Reshaping an antibody Fv against a cytochrome b5 heme-binding domain

A leucine on a strand near the target's C terminus sits at the heart of this site, with two heavy-chain loops of the antibody meeting over it. The target is a cytochrome b5 heme-binding domain-containing protein from Actinomycetes, and the sequence may be just one domain of it. All structures and outcomes here come from computer prediction, so real binding may differ.

Target: MGYTMDQVKANNTSASCWTVIDNNVYNLTNWISSHPGGAGAIRSLCGVDGTSSFKAQHANQSNPASRLSSYLLGPLSR

Starting Fv: VH: EVQLQQSGPELVKPGASVKISCKASGYTFTRSFMNWVKQSPEKSLEWIGEMHAYVGLTTYNQNFKAKATLTVDQSSSTAYMQLKSLTSEDSAVYYCARKLVSVSPNEEQIMDVWGTGTTVTVSS VL: DIQMTQSPASLSASVGATVTITCRTSENIYNKLAWYQQRQGKSPQLLVYAASKLEDGVPSRFSGSGSGTQYSLKINSLQSEDVARYYCQHTLFPPFTFGGGTQLEIK

Folding the sequences together gives this model.
């Protein structure tokens, strides 16, 4: 039920954007295509482990974390 | 055939709690979110929250964060919603609805199948 | 939260008529909009998603359109079986709010 880092790396563009945050894999493609403001920061997460970047950008904010949850695919598998 | 079978009607007293079940069949439960929706007697719909059926990550509508608790049992493919401290304002029909996770950029994540509904009546 | 304003609240039309239900949103939802039909005593059923895509099994007399903050559901050649309550919902980000609903009747 998990996704590999190779699958995440294969989805590294704005048109198909996956990232890893806290060992969970997210498909952020619809966030990029349909969220005004902040899409540039989200694009930087595509295809990589975005945990530290996401947390640094949103450290004291609950709304981005709540929105992120709706894009969850499943756990990262080793 | 995809089905979401919900538990039967509940008649309860104010202050009590109820736990509603939603048993899923015909699809991969763990590759989905289960959503919950309230339909008031006036027919308004309110989204309560959703839970990822494998990871357990949950997002609540702020209006329901003190009222509802979502859980799942993966082994039985069953989602649950507990409502606590019931009042007459909680009398409603409650629905579960699935949302499949999307691995494709062209696939939309939407509430495409709804459960059978559970009527909760809180009597004074 | 994104507010969804659905109109009209109720609608009466003859069999064979064309009717239109509208949904306005408080901000751009980027076509992340769904339409549901709920017949009396039944669960809601998905009709349209992504503003204009018809769910499998839904008759082609139903169509969705719109963009930005204004969306419509159109029913051509209204049938007696279309008597129901209709809702829009945005699917952009939580909370996924619904419109107030439109009750459709045959006169």

Numbering runs sequentially along each chain. That leucine is target L73, initially covered by VH H52, V101 and V103. Next door, target L72 lies against VH F33, H52, V55 and L57, while the VL loops meet nearby helical residues. Each round builds on the current lead, the best design so far.

Round 1. The swap is Y to R at VH position 54, in CDR-H2, where the tyrosine rests against target M1 and P75. The variant ranks about level with the starting design, which remains the current lead. Arginine keeps P75 but gives up M1. Its long aliphatic stem can presumably stand in for part of the ring.

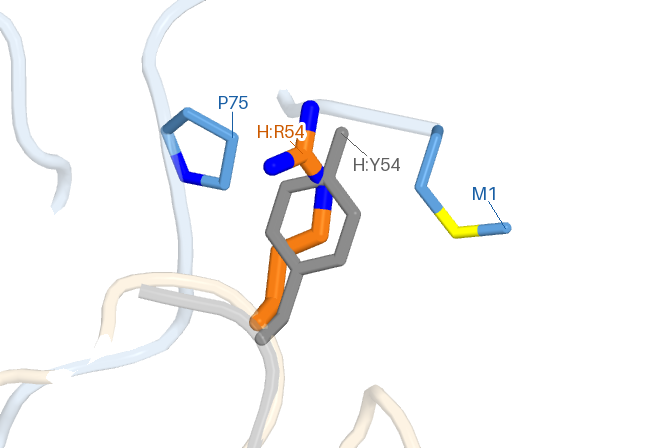
VH Y to R at position 54 beside target M1 and P75, with the old side chain gray, the new one orange and target residues blue. Only one of the repeated predictions is pictured each time, with dashes for its possible hydrogen bonds; the text follows the consensus of the predictions, so the two can differ.

Round 2. In CDR-H3, S goes to P at VH position 104, a serine that only grazes target N27. This is predicted to stabilize the complex and becomes the current lead. The proline itself just brushes target W18 and N27. Elsewhere, the backbone of VH E107 gains a hydrogen bond to target N30, and VH V103 leaves target W18. Proline restricts backbone rotation, so the benefit may lie in shaping the loop.

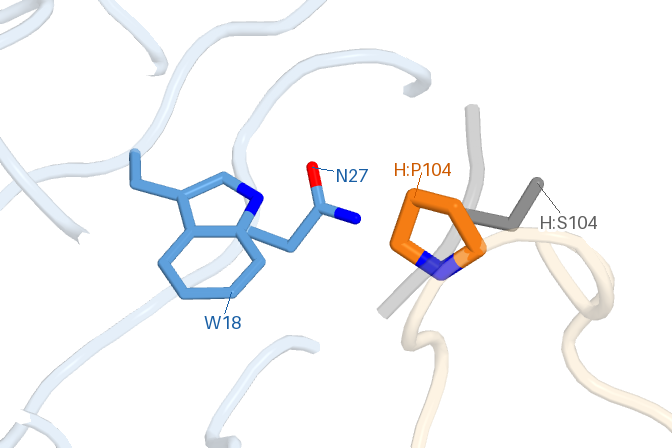
VH S to P at position 104, near target W18 and N27.

Round 3. Next is K to L at VH position 99, at the base of CDR-H3, where lysine has only a fleeting contact with target S70. The variant ranks far worse and is dropped. No reliable binding arrangement emerges, so there are no new contacts to read. The lysine's charge or reach may matter more than its faint contact suggests.

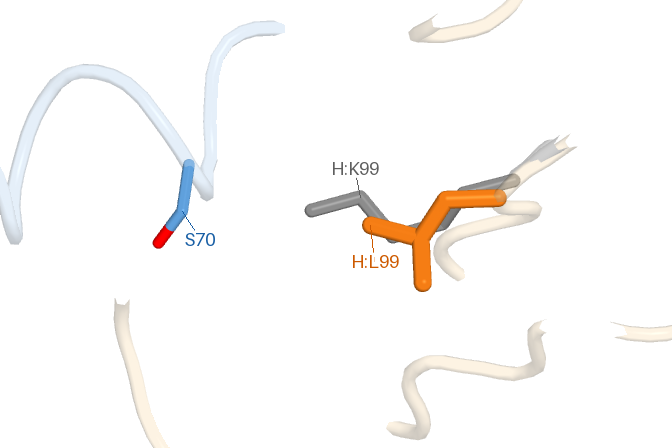
VH K to L at position 99 near target S70, with the variant overlaid on the earlier design's pose.

Round 4. Two VH swaps come together: Y to Q at position 54 and V to I at position 101. The tyrosine lies on target M1 and P75, the valine on target L73. The pair underperforms in silico and is not kept. Both new residues retain those partners, and glutamine adds a hydrogen bond to the M1 backbone. However, VH S102 loses its backbone hydrogen bond to target N27, and VH V103 comes off target Y3 and L73. This round alone cannot apportion the blame.

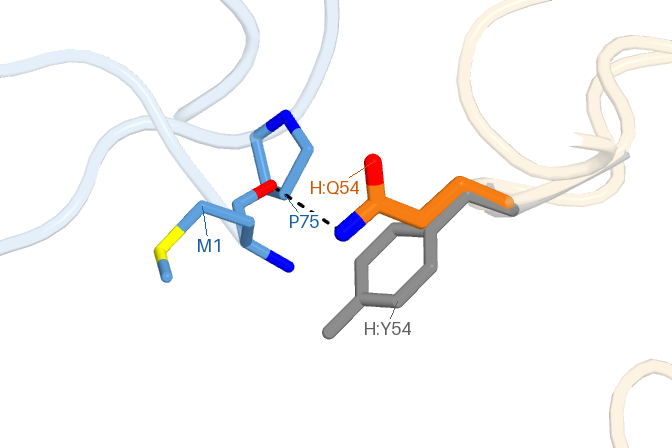
VH Y to Q at position 54, with target M1 and P75.

Round 5. Now V to I at VH position 101 is made alone, again replacing the valine on target L73. It scores far below the current lead and is discarded. Isoleucine still reaches L73, but VH S102 and V103 lose the same contacts as before, so this swap suffices for that disruption. An extra carbon in a snug spot probably displaces the neighboring stretch of loop.

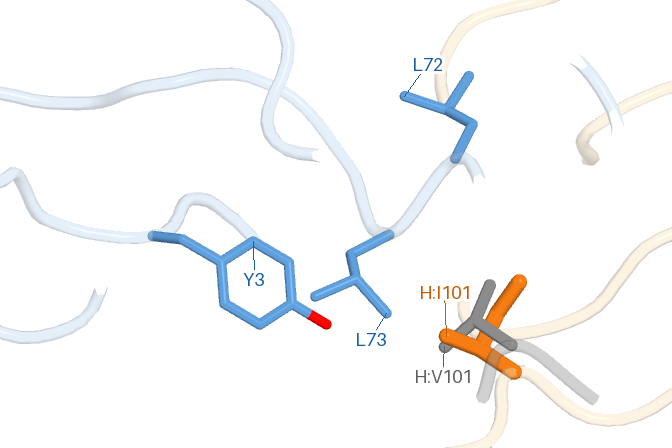
VH V to I at position 101, with target Y3, L72 and L73.

Round 6. In CDR-L3, L changes to M at VL position 92, whose backbone hydrogen-bonds to target Y71. The outcome is computed to be roughly neutral, and the current lead stands. That bond disappears, methionine settles against target S34, and VL K32 picks up a hydrogen bond to target S33. The gains and the loss plausibly cancel.

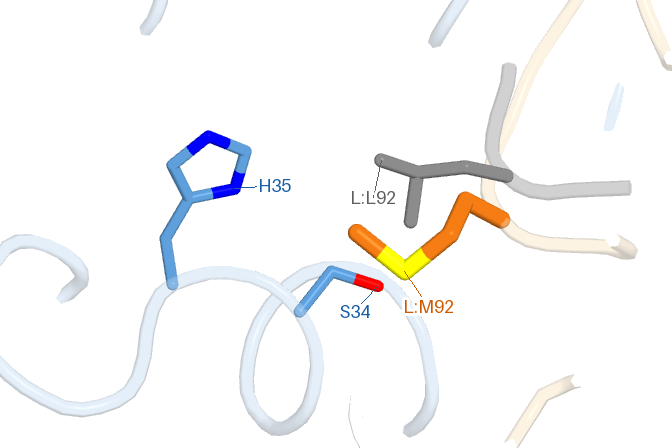
VL L to M at position 92, with target S34 and H35.

Round 7. This round combines S to D at VH position 102 with F to Y at VL position 93. The serine's backbone bonds to target N27, and the phenylalanine leans on target R67. The ranking is essentially unchanged, so neither swap is adopted. Tyrosine stays on R67, while aspartate hydrogen-bonds to target Y3 in place of N27. VH T59 loses its bond to target S69, and VH V103 leaves target Y3 and L73. The new bond may compensate, but evidently losing those V103 contacts is not always costly.

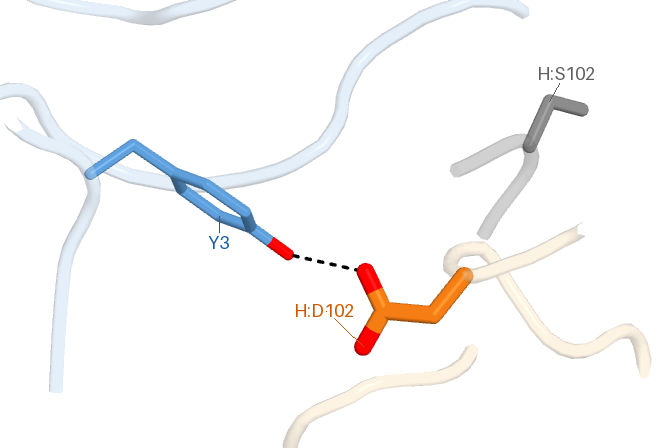
VH S to D at position 102 beside target Y3, with the old binder overlaid on the new pose.

Round 8. Both swaps are in CDR-H2: Y to M at VH position 54 and T to Q at VH position 59. The tyrosine covers target M1 and P75, and the threonine touches target S66 and hydrogen-bonds to target S69. Together they are computed to be strongly unfavorable and are set aside. Yet methionine keeps both partners, and glutamine bonds to both serines. VH V103 also shifts from target Y3 to W18. These contacts offer no clear explanation for so large a drop.

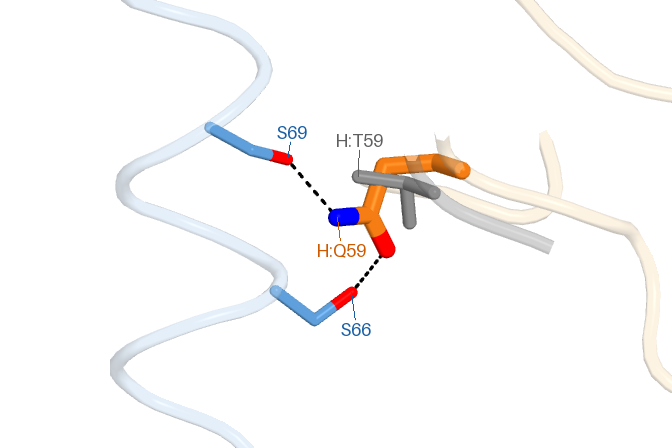
VH T to Q at position 59, with target S66 and S69.

Round 9. Here S becomes P at VH position 102, where the backbone hydrogen-bonds to target N27. The variant outperforms the current lead in silico and replaces it. The bond survives and the proline ring nestles against target Y71 and L73, although VL K32 stops packing against target N30. Proline likely suits this spot by laying nonpolar carbons on a hydrophobic patch while stiffening the loop.

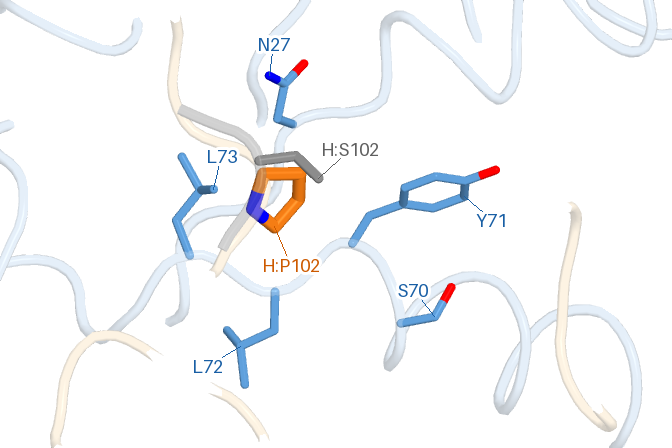
VH S to P at position 102, with target N27, S70, Y71, L72 and L73.

Round 10. Further along CDR-H3 comes E to H at VH position 107, whose backbone bonds to target N30. This is predicted to destabilize the complex and is not carried forward. Histidine preserves that bond, hydrogen-bonds to target N27 and touches target T29, while VH P104 settles onto target W18. The contacts look richer and do not account for the result. Losing the negative charge is one possible cause.

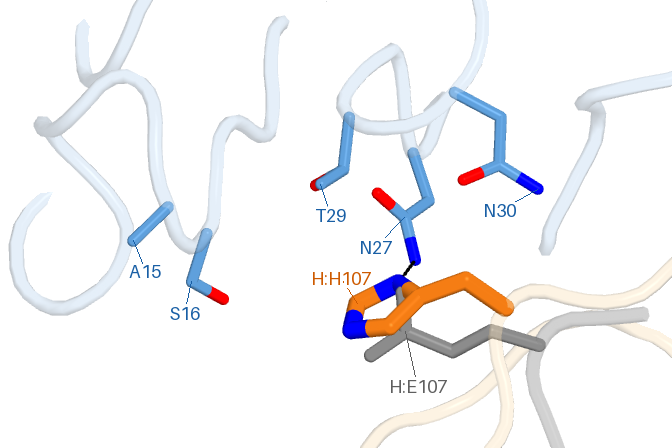
VH E to H at position 107, with target A15, S16, N27, T29 and N30.

Round 11. The swap is K to T at VH position 99, the lysine that skims target S70. It ranks far worse, so lysine stays. Threonine makes no consistent contact with the target, and its surroundings rearrange. VH E50 gains a bond to target S70, VH Q109 moves its bond from the S70 side chain to the backbone, and VH T59 and VL P94 leave target S66. Nonpolar leucine and polar threonine both fare badly, which suggests a need for length, positive charge or both.

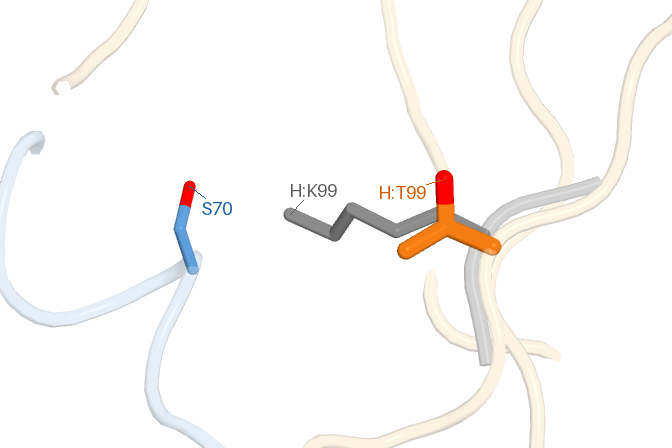
VH K to T at position 99, near target S70.

Round 12. Two VL swaps are paired: K to W at position 32 and P to D at position 94. The lysine hydrogen-bonds to target N30, and the proline sits against target S66 and S70. The design scores far below the current lead and is dropped. The prediction finds no dependable docking. A bulky ring replacing a polar contact could be responsible, as could a charge replacing the loop's proline, but the two are not separated.

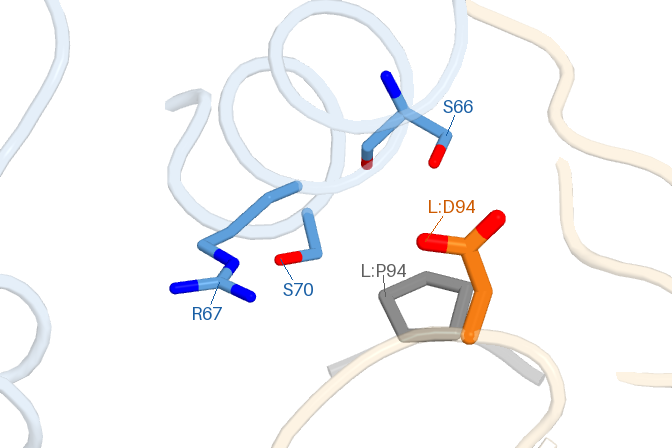
VL P to D at position 94 near target S66, R67 and S70, with the variant overlaid on the earlier design's pose.

Round 13. In CDR-H2, A goes to P at VH position 53 and L to I at VH position 57. The alanine has no lasting target contact, while the leucine lies across target S69 and L72. The combination underperforms badly in silico and is not kept. Again the Fv cannot be placed with confidence. Proline might distort the loop, or isoleucine's branch near the backbone might spoil the fit on L72.

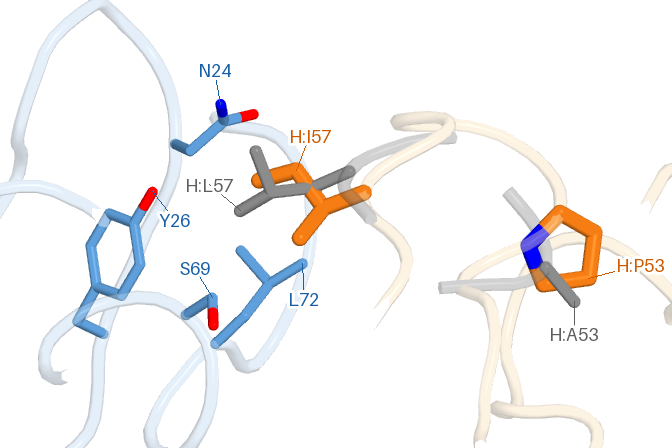
VH L to I at position 57 and A to P at position 53, with target N24, Y26, S69 and L72.

Round 14. The VH swaps are Y to W at position 54, over target M1 and P75, and K to R at position 99, just within reach of target S70. The pair is computed to be favorable and becomes the current lead. Tryptophan spans target M1, G2 and P75, and arginine hydrogen-bonds to the S70 backbone. VH V55 gains contact with target N24, while VH R31 loses its bond to target Y3. A broader ring and a longer, still positive side chain both make chemical sense, though neither can be credited alone.

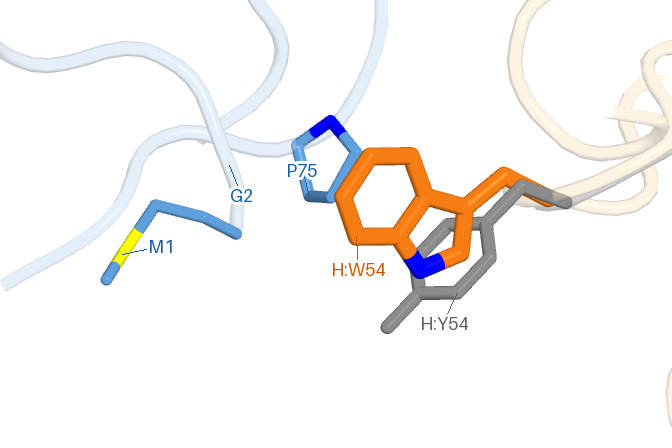
VH Y to W at position 54, with target M1, G2 and P75.

Round 15. This round takes W back to Y at VH position 54 and P to G at VH position 102. The tryptophan covers target M1, G2 and P75, and the proline contacts target N27, Y71 and L73. The variant ranks worse, leaving the current lead in place. Tyrosine misses G2, and glycine keeps the backbone bond to N27 but loses Y71 and L73. VH V55 leaves target N24, while VH R31 now touches target M1 and VL K32 regains packing on target N30. Reduced packing and a floppier loop are plausible causes, with each swap's share unknown.

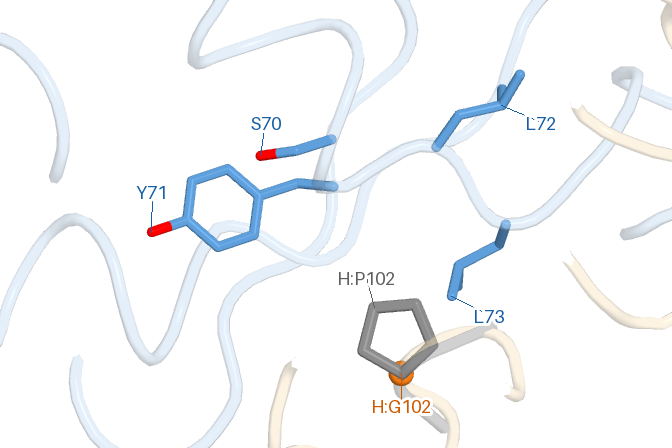
VH P to G at position 102, with target S70, Y71, L72 and L73.

The best design overall comes from round 14 and carries W54, R99, P102 and P104, all in VH. It ranks far better than the start, and its interface is predicted with confidence.

Final Fv: VH: EVQLQQSGPELVKPGASVKISCKASGYTFTRSFMNWVKQSPEKSLEWIGEMHAWVGLTTYNQNFKAKATLTVDQSSSTAYMQLKSLTSEDSAVYYCARRLVPVPPNEEQIMDVWGTGTTVTVSS VL: DIQMTQSPASLSASVGATVTITCRTSENIYNKLAWYQQRQGKSPQLLVYAASKLEDGVPSRFSGSGSGTQYSLKINSLQSEDVARYYCQHTLFPPFTFGGGTQLEIK

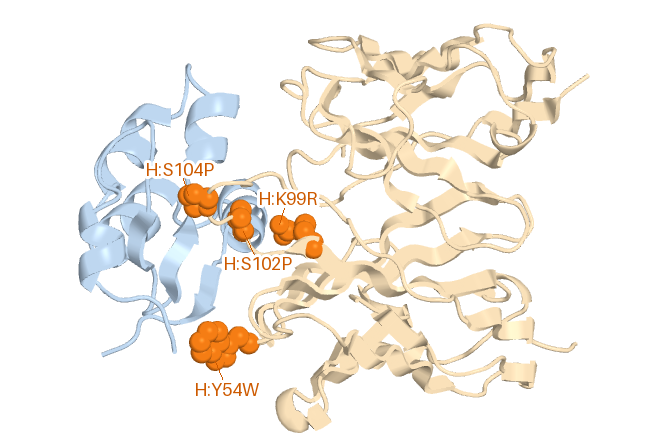
The whole final complex, with the target pale blue, the binder pale orange and side chains that differ from the start as orange spheres.

So what does this target want? The predictions favor close nonpolar cover on target L72, from VH F33, H52, V55 and L57, and on target L73, from VH V101, P102 and V103. They favor prolines at VH 102 and 104, and a long, positive residue at VH 99 facing target S70. Tryptophan at VH 54 fits over target M1, G2 and P75, though its gain comes only alongside R99. Around this core, the best model has hydrogen bonds from VH T59 to target S69, VH E107 to target N27 and N30, and VH Q109 to target S70, with VL Y30, F93 and P94 packing along the edge.

The predictions disfavor isoleucine at VH 101, leucine or threonine at VH 99, and histidine at VH 107. They also go against VH M54 with Q59, VH P53 with I57, VH Y54 with G102, and VL W32 with D94, each judged only as a pair. Added hydrogen bonds alone are a poor guide to predicted improvement here.